# Changes to a minibinder against a response regulator receiver domain

A proline in a surface loop marked the binding site on this target, the receiver domain of a response regulator from Gaiella occulta. Several side chains of the starting design, a 63-residue helical minibinder, gathered around its ring. All the complexes described here were modeled, so every structure and binding outcome is a prediction rather than a measurement.

Target sequence: MAARSGVTVLIAEDEELMRSFASRVLAEAGYAVVVAGDGVEALELLRERLDVVDLVLTDLDMPGMTGRELLQRVRELAPGLPVLLMSGYTSDGVDAEIAAAAPAAFIAKPFASGALTARVAELLASAGA

Starting binder sequence: SLEPRMIKQIKKLAKKIKGMAVKAGDKDLYATVKMIATDPEFTLVDRIVQLKYYLKKAKKAEQ

Structure prediction before any mutation:
Amino acid sequence: MAARSGVTVLIAEDEELMRSFASRVLAEAGYAVVVAGDGVEALELLRERLDVVDLVLTDLDMPGMTGRELLQRVRELAPGLPVLLMSGYTSDGVDAEIAAAAPAAFIAKPFASGALTARVAELLASAGA
Amino acid sequence: SLEPRMIKQIKKLAKKIKGMAVKAGDKDLYATVKMIATDPEFTLVDRIVQLKYYLKKAKKAEQ
Repeated sequence: MAARSGVTVLIAEDEELMRSFASRVLAEAGYAVVVAGDGVEALELLRERLDVVDLVLTDLDMPGMTGRELLQRVRELAPGLPVLLMSGYTSDGVDAEIAAAAPAAFIAKPFASGALTARVAELLASAGA
Repeated sequence: SLEPRMIKQIKKLAKKIKGMAVKAGDKDLYATVKMIATDPEFTLVDRIVQLKYYLKKAKKAEQ
């Protein structure tokens, strides 16, 4: 299988089980993956790899720097970089943050592996159009 | 084959979390676990990972 045009996803997730799952699913789908265990690490990696990272996948509920805070920092650093939020909450407030921070979307936990790959592909396509 | 062992693990995880959900009166957790265990969009691996994640969350919420 040839590389998927070098599309790289940065994953920010503090829970090892979910971080490993998302990493394997996206790698199997052909994405390059960079993993971070918290928002601060994710932001540091993004600064180092800004020209390489094509999408940030972040958990909303992370200790320290939350996914909301990370989204804000990403918008300051890379205004057009797509961000996909993993959320365990209902839509209270999430829709407004997504609207304010386009290109952004959410995926509700729990999600199947196929739903994750589909959502990533949808966001990448809409951001490139 | 791994499939029968995975199915046993899924049933065990789901039963445990459902019991915790009933004890806590947490209808959302119960429904979530039922969906993970039965929805055909989830592969067996998906089910195990997601159920382990929710077991960990349920244990944190217990006191």

The proline was the target's Pro110. It met Thr32, Met35 and Ile36 from the binder's second helix, Phe42 from the following loop, and Gln50 and Tyr54 from the third helix. Along that third helix, Asp46 hydrogen bonded to the target's Ser113, Val49 rested on its Phe21, and Tyr53 and Lys56 reached its Glu15.

## Methionine 35 to glutamine, tyrosine 53 to histidine

The first mutant changed methionine 35 to glutamine and tyrosine 53 to histidine, and it scored below the starting design. The binder's Tyr53 had packed against the target's Glu15, Met18 and Lys109 and hydrogen bonded to Lys109. The smaller histidine bonded to Glu15 instead and lost Lys109, while the polar Gln35 only grazed the target's Pro110. Either loss could have been responsible.

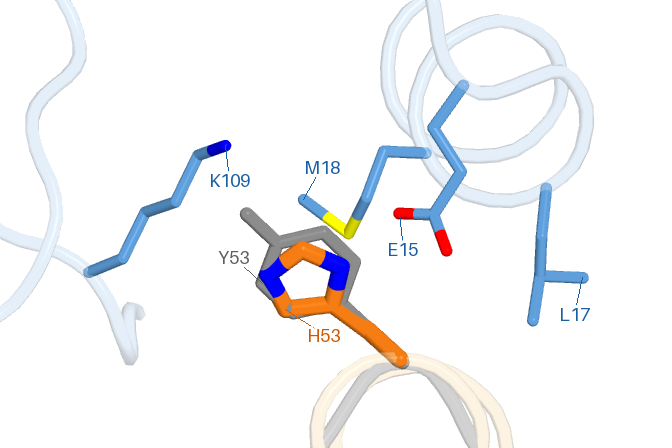
Tyrosine 53 to histidine, with the old side chain in gray, the new one in orange and the target's Glu15, Leu17, Met18 and Lys109 in blue. Dashes in these pictures mark polar contacts in a single prediction; the text counts only contacts that most of the models share.

## Tyrosine 53 to glycine, lysine 56 to arginine

With tyrosine 53 changed to glycine and lysine 56 to arginine, the design was expected to be a far weaker binder. It could not be placed reliably on the target. Arginine kept the charge that had paired with the target's Glu15, so glycine, which removed the ring and tends to destabilize helices, was the likelier cause.

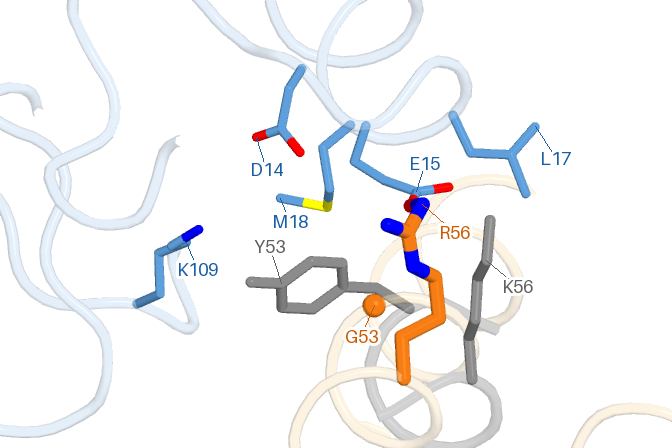
Tyrosine 53 to glycine and lysine 56 to arginine, near the target's Asp14, Glu15, Leu17, Met18 and Lys109.

## Lysine 52 to glutamate, lysine 56 to phenylalanine

Changing lysine 52 to glutamate and lysine 56 to phenylalanine left the design scoring level with the start. Binder residue 52 only brushed the target's Leu17 with either charge. Phe56 still packed against the target's Glu15 but could not form the lysine's salt bridge, which suggested that this bridge was dispensable.

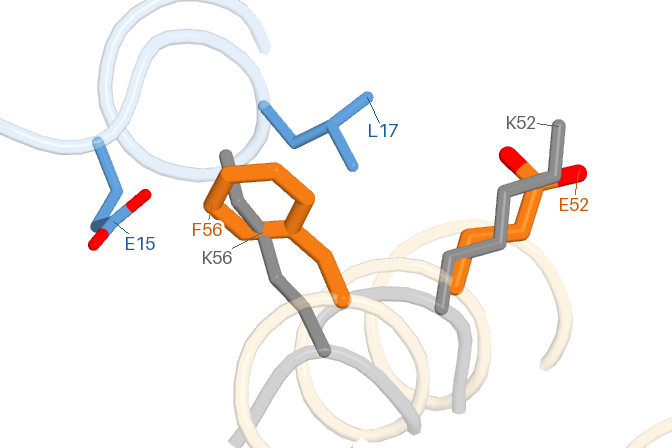
Lysine 56 to phenylalanine and lysine 52 to glutamate, beside the target's Glu15 and Leu17.

## Valine 49 to phenylalanine, tyrosine 53 to glutamate

A mutant combining valine 49 to phenylalanine with tyrosine 53 to glutamate scored far below the starting design. No dependable complex emerged. A ring in place of the compact valine may have crowded the target's Phe21, and the new glutamate may have been repelled by its Glu15.

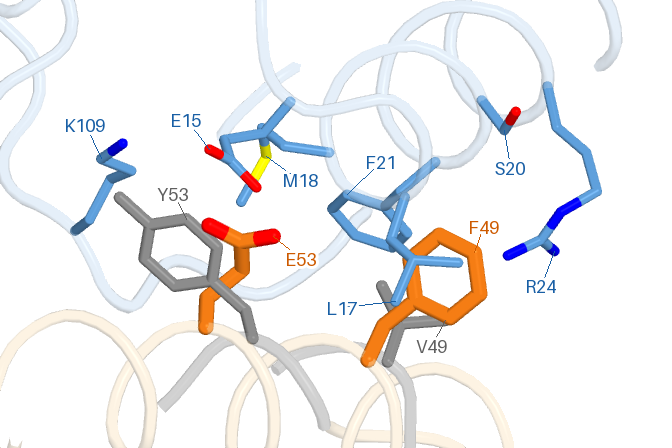
Tyrosine 53 to glutamate and valine 49 to phenylalanine, with the target's Glu15, Leu17, Met18, Ser20, Phe21, Arg24 and Lys109.

## Tyrosine 53 to lysine

Tyrosine 53 to lysine, made alone, was expected to give a much weaker binder. Its position on the target was uncertain. Lysine might have paired with the target's Glu15, but it offered no flat ring to Met18 and brought a like charge toward Lys109. This single change showed how much the prediction depended on the binder's Tyr53.

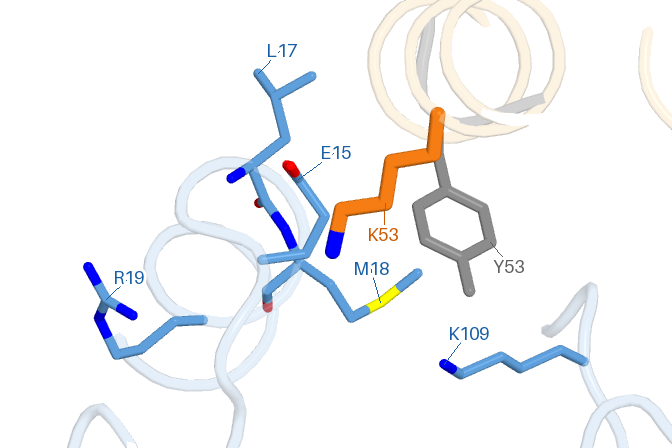
Tyrosine 53 to lysine, with the mutant laid onto the earlier design's pose near the target's Glu15, Leu17, Met18, Arg19 and Lys109.

## Tyrosine 53 to aspartate, lysine 56 to asparagine

The pairing of tyrosine 53 to aspartate with lysine 56 to asparagine scored far below the start. Again the binding arrangement was unresolved. Aspartate was probably too short and polar to cover the target's Met18, and the pair put a negative charge near its Glu15 while removing a positive one.

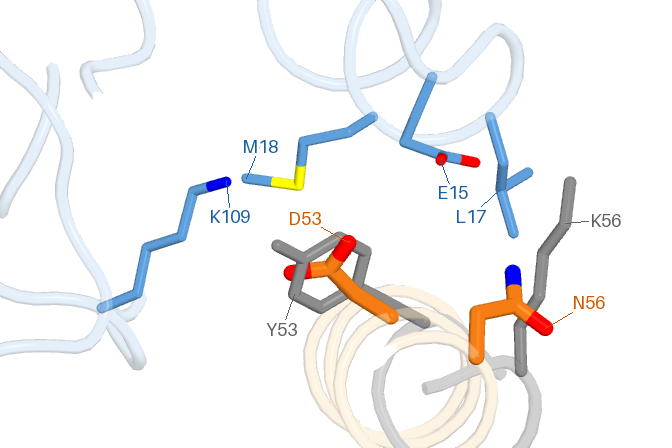
Tyrosine 53 to aspartate and lysine 56 to asparagine, near the target's Glu15, Leu17, Met18 and Lys109.

## Phenylalanine 42 to tryptophan, glutamine 50 to tyrosine

Changing phenylalanine 42 to tryptophan and glutamine 50 to tyrosine produced what was expected to be a weaker binder. Trp42 kept the packing on the target's Pro110, Phe111 and Ala112. Tyr50 retained the glutamine's hydrogen bond to the Phe111 backbone and also reached the target's Met18 and Phe21. The binder's Asp46, however, stopped packing on the target's Ala112 and Ser113 and formed a salt bridge with its Arg24. Two enlarged side chains may have been too much together.

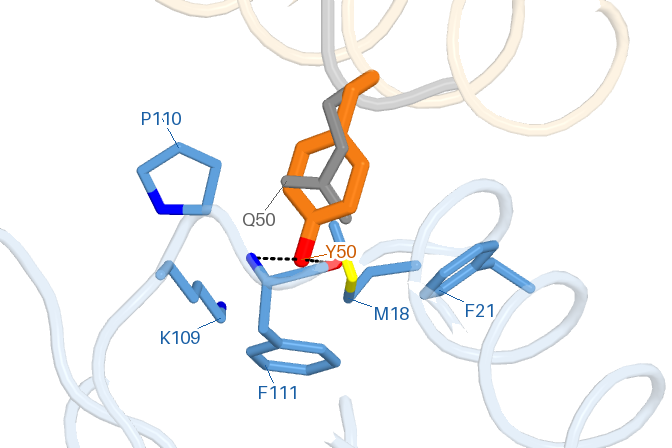
Glutamine 50 to tyrosine, among the target's Met18, Phe21, Lys109, Pro110 and Phe111.

## Phenylalanine 42 to methionine

The phenylalanine 42 to methionine mutant scored about even with the starting design. Methionine lay against the target's Pro110, Phe111 and Ala112 just as the ring had. A flexible nonpolar chain apparently served as well as an aromatic one.

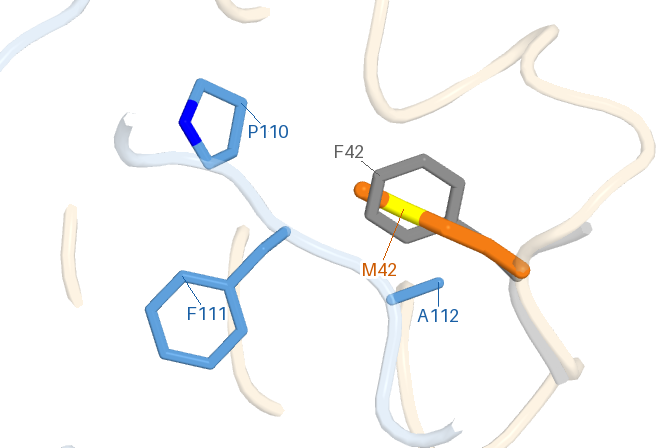
Phenylalanine 42 to methionine, against the target's Pro110, Phe111 and Ala112.

## Phenylalanine 42 to tyrosine, lysine 56 to asparagine

With phenylalanine 42 changed to tyrosine and lysine 56 to asparagine, expected binding was essentially unchanged. Tyr42 traded packing on the target's Pro110 for hydrogen bonds to the backbone of Pro110 and Phe111. Asn56 lost the target's Glu15 and only skimmed its Leu17. Either both changes mattered little or they offset each other.

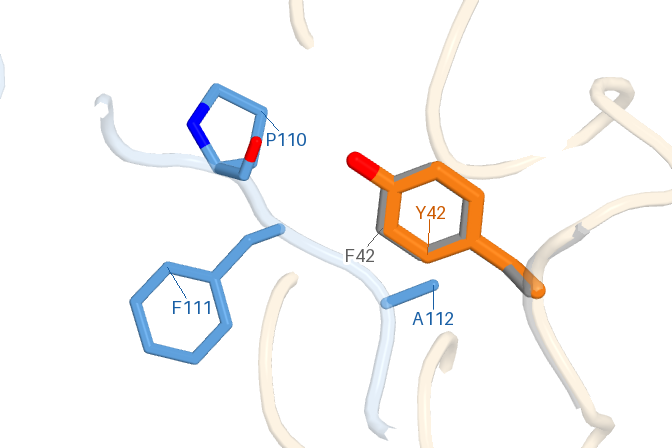
Phenylalanine 42 to tyrosine, beside the target's Pro110, Phe111 and Ala112.

## Isoleucine 36 to phenylalanine

Isoleucine 36 to phenylalanine scored far below the start, which was still the best design so far. The isoleucine had packed on the target's Pro110, and the mutant had no trustworthy placement. Both side chains are hydrophobic, so shape was the probable issue: the longer, rigid ring may not have fitted among the residues surrounding the proline.

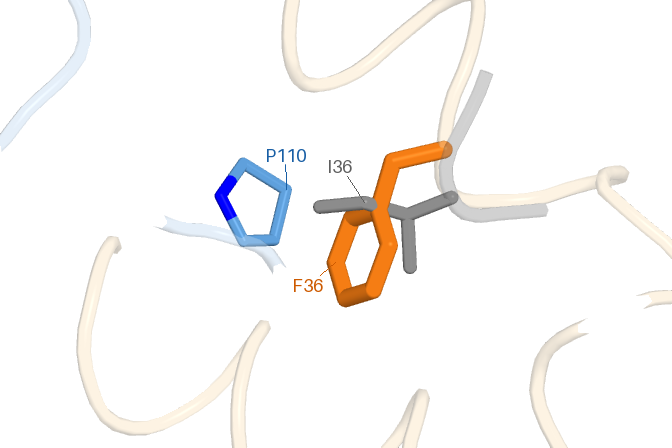
Isoleucine 36 to phenylalanine, next to the target's Pro110.

## Glutamine 50 to methionine

Glutamine 50 to methionine was expected to make a stronger binder, and this mutant became the best design so far. Methionine gave up the hydrogen bond to the target's Phe111 backbone, but extended the packing from Pro110 to Met18, Phe21 and Phe111. Covering this nonpolar patch appeared to be worth more than the bond.

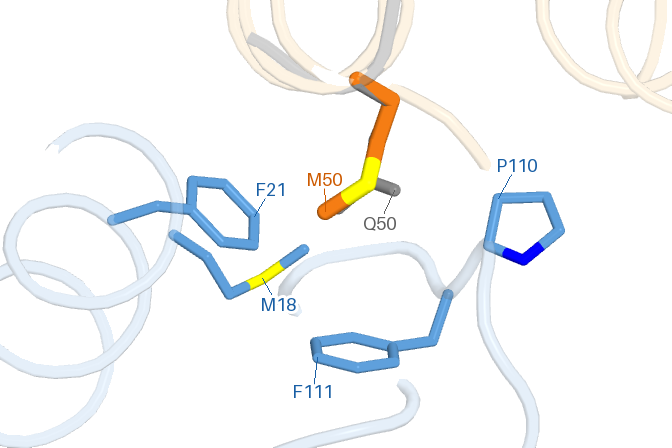
Glutamine 50 to methionine, among the target's Met18, Phe21, Pro110 and Phe111.

## Phenylalanine 42 to tyrosine, lysine 60 to arginine

Added to the Met50 design, phenylalanine 42 to tyrosine and lysine 60 to arginine scored neither above nor below it. Tyr42 again exchanged packing on the target's Pro110 for backbone hydrogen bonds. The binder's Lys60 formed a salt bridge with the target's Glu15 in this design, and arginine simply preserved it.

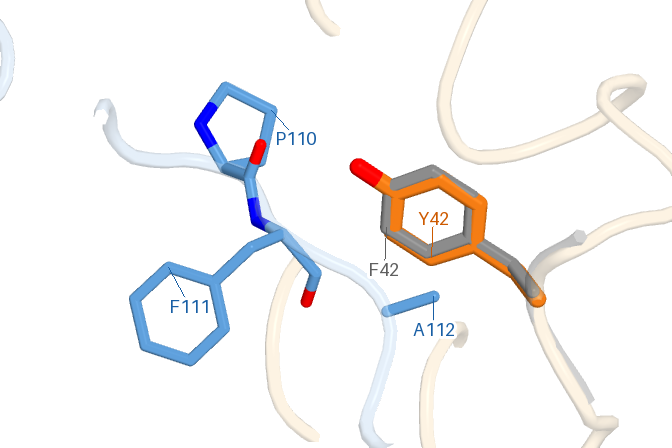
Phenylalanine 42 to tyrosine in the Met50 design, with the target's Pro110, Phe111 and Ala112.

## Aspartate 26 to methionine, lysine 52 to glutamate

The mutant carrying aspartate 26 to methionine and lysine 52 to glutamate was expected to bind about as well as the best design so far. Binder residue 26, in a loop, made no lasting contact before or after, and residue 52 remained at the fringe of the target's Leu17.

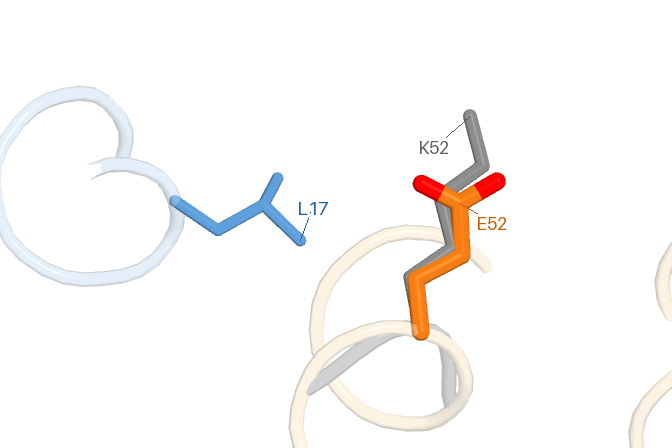
Lysine 52 to glutamate, near the target's Leu17.

## Lysine 16 to threonine, phenylalanine 42 to tyrosine

Lysine 16 to threonine, together with phenylalanine 42 to tyrosine, scored on a par with the best design so far. Residue 16, in the binder's first helix, did not engage the target in either form. Tyr42 once more bonded to the backbone of the target's Pro110 and Phe111 without evident benefit, perhaps because the bonds only repaid the lost packing and the cost of taking a hydroxyl out of water.

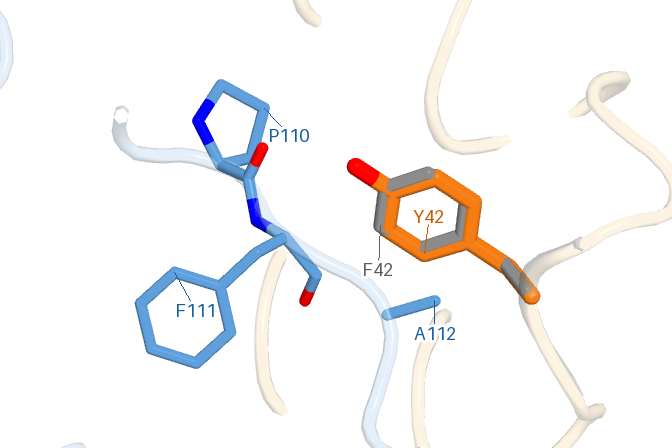
Phenylalanine 42 to tyrosine, shown with the target's Pro110, Phe111 and Ala112.

## Phenylalanine 42 to glutamine, tyrosine 53 to isoleucine

A much weaker binder was expected when phenylalanine 42 became glutamine and tyrosine 53 became isoleucine. The modeling gave no convincing complex. Glutamine put a polar group where a ring had covered the target's Pro110 to Ala112, and isoleucine could not hydrogen bond to its Lys109. The two effects could not be separated.

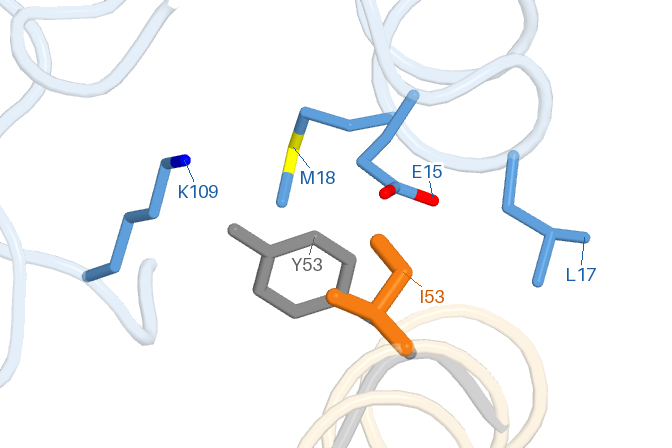
Tyrosine 53 to isoleucine, with the mutant laid onto the earlier design's pose near the target's Glu15, Leu17, Met18 and Lys109.

## Aspartate 28 to arginine, lysine 57 to methionine

Changing aspartate 28 to arginine and lysine 57 to methionine gave a mutant that scored above the Met50 design and replaced it as the best design so far. Neither original residue had held a steady contact. The long Arg28 reached from the binder's second helix to pack on the target's Tyr89, while Met57, in the third, packed on its Glu15. The interface thus widened in two places, and either could have supplied the gain.

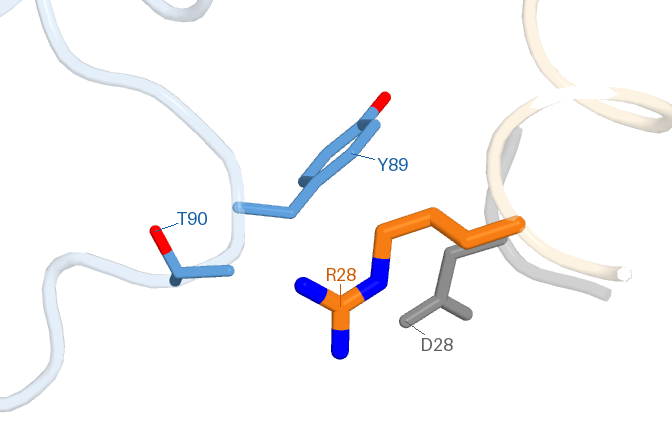
Aspartate 28 to arginine, with the target's Tyr89 and Thr90.

## Phenylalanine 42 to isoleucine

Phenylalanine 42 to isoleucine scored far below the best design so far. The binder shifted, and Ile42 touched the target's Ser113 instead of Pro110, Phe111 and Ala112. The binder's Met35 and Ile36 came off the proline and its Asp46 left Ala112, although Arg28 found the backbone of the target's Ala108 and Pro110. Since methionine had been tolerated here, the short, branched isoleucine probably lacked the necessary reach.

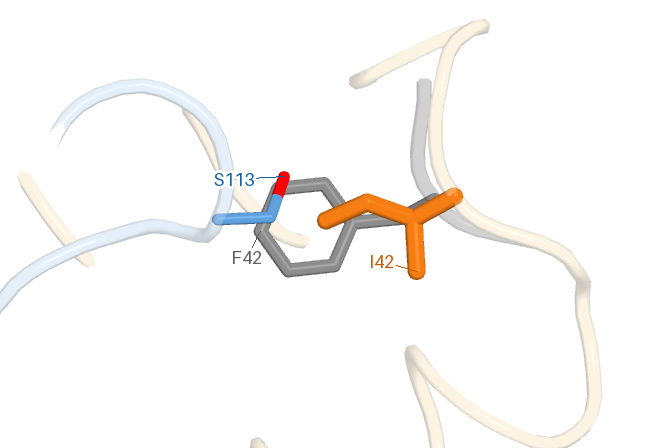
Phenylalanine 42 to isoleucine, with the old binder laid onto the new pose beside the target's Ser113.

## Threonine 32 to glutamine, methionine 35 to alanine

With threonine 32 changed to glutamine and methionine 35 to alanine, the design was expected to be a weaker binder. Gln32 still packed on the target's Pro110, but the small Ala35 did not, and the binder's Asp46 lost the target's Ala112. As with glutamine at position 35, thinner cover over the proline was a plausible cause, though neither replacement was tested alone.

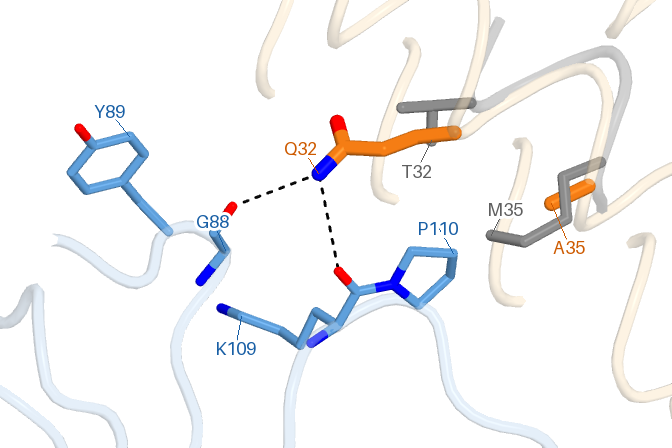
Threonine 32 to glutamine and methionine 35 to alanine, near the target's Gly88, Tyr89, Lys109 and Pro110.

## Lysine 18 to methionine, methionine 50 to tryptophan

Lysine 18 to methionine, combined with methionine 50 to tryptophan, scored above the best design so far and was kept. Binder residue 18 had no stable target contact in either form. Trp50 held the packing on the target's Met18, Phe21, Pro110 and Phe111, added Lys109, and restored the hydrogen bond to the Phe111 backbone. Its broad ring and NH group made it the likelier contributor, though it was not isolated. Tyr50 had made similar contacts in a mutant that scored below the start, but that one also carried Trp42.

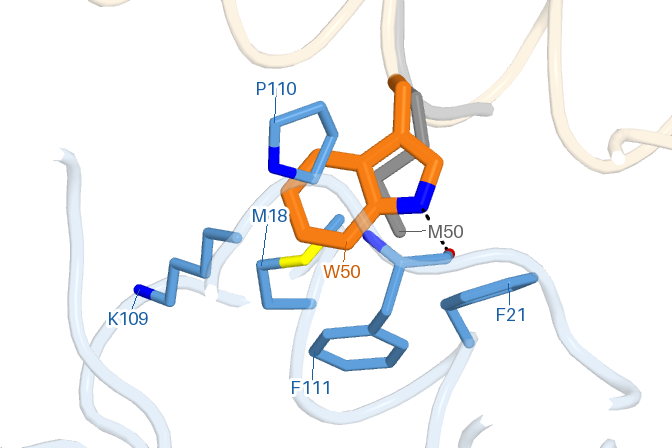
Methionine 50 to tryptophan, among the target's Met18, Phe21, Lys109, Pro110 and Phe111.

## The best design overall

The best design carried lysine 18 to methionine, aspartate 28 to arginine, glutamine 50 to tryptophan and lysine 57 to methionine. It was expected to be a far stronger binder than the start, and its interface was modeled with confidence. Its Arg28 both packed on the target's Tyr89 and hydrogen bonded to that residue's backbone, while Met57 was no longer among the clear contacts.

Final binder sequence: SLEPRMIKQIKKLAKKIMGMAVKAGDKRLYATVKMIATDPEFTLVDRIVWLKYYLKMAKKAEQ

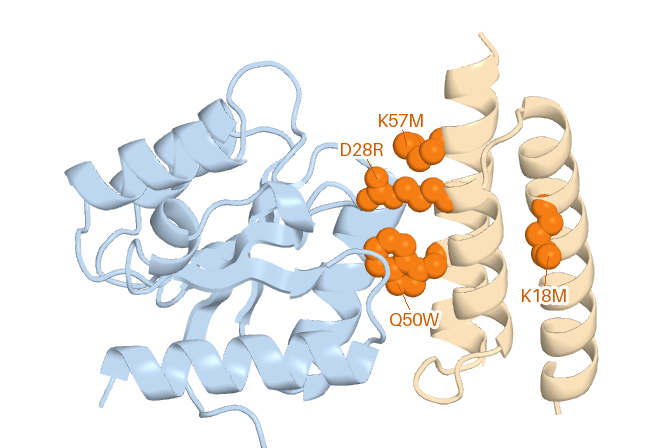
The whole final complex, with the target in pale blue, the binder in pale orange and the side chains that differ from the start as orange spheres.

## What the predictions favored for this target

The predictions favored close, mostly nonpolar cover for the target's Pro110, supplied by the binder's Thr32, Met35, Ile36, Phe42 and Tyr54. Binder position 42 suited phenylalanine, methionine or tyrosine. Position 50 favored a sizable hydrophobic side chain across the target's Met18, Phe21 and Phe111, with tryptophan also bonding to the backbone. Position 53 favored tyrosine, which packed on the target's Glu15 and Met18 and bonded to its Lys109.

At the rim, the best design used Arg28 against the target's Tyr89 and kept Asp46, never varied, bonded to its Ser113. The binder's Lys56 and Lys60 paired with the target's Glu15, although Lys56 appeared replaceable.

The clearest things to avoid in the binder were phenylalanine at 36, isoleucine at 42 and the loss of Tyr53, since every mutant lacking that tyrosine scored below its parent. On the weaker evidence of paired changes, the predictions also disfavored a small or polar residue at 35, phenylalanine at 49, and Trp42 alongside Tyr50.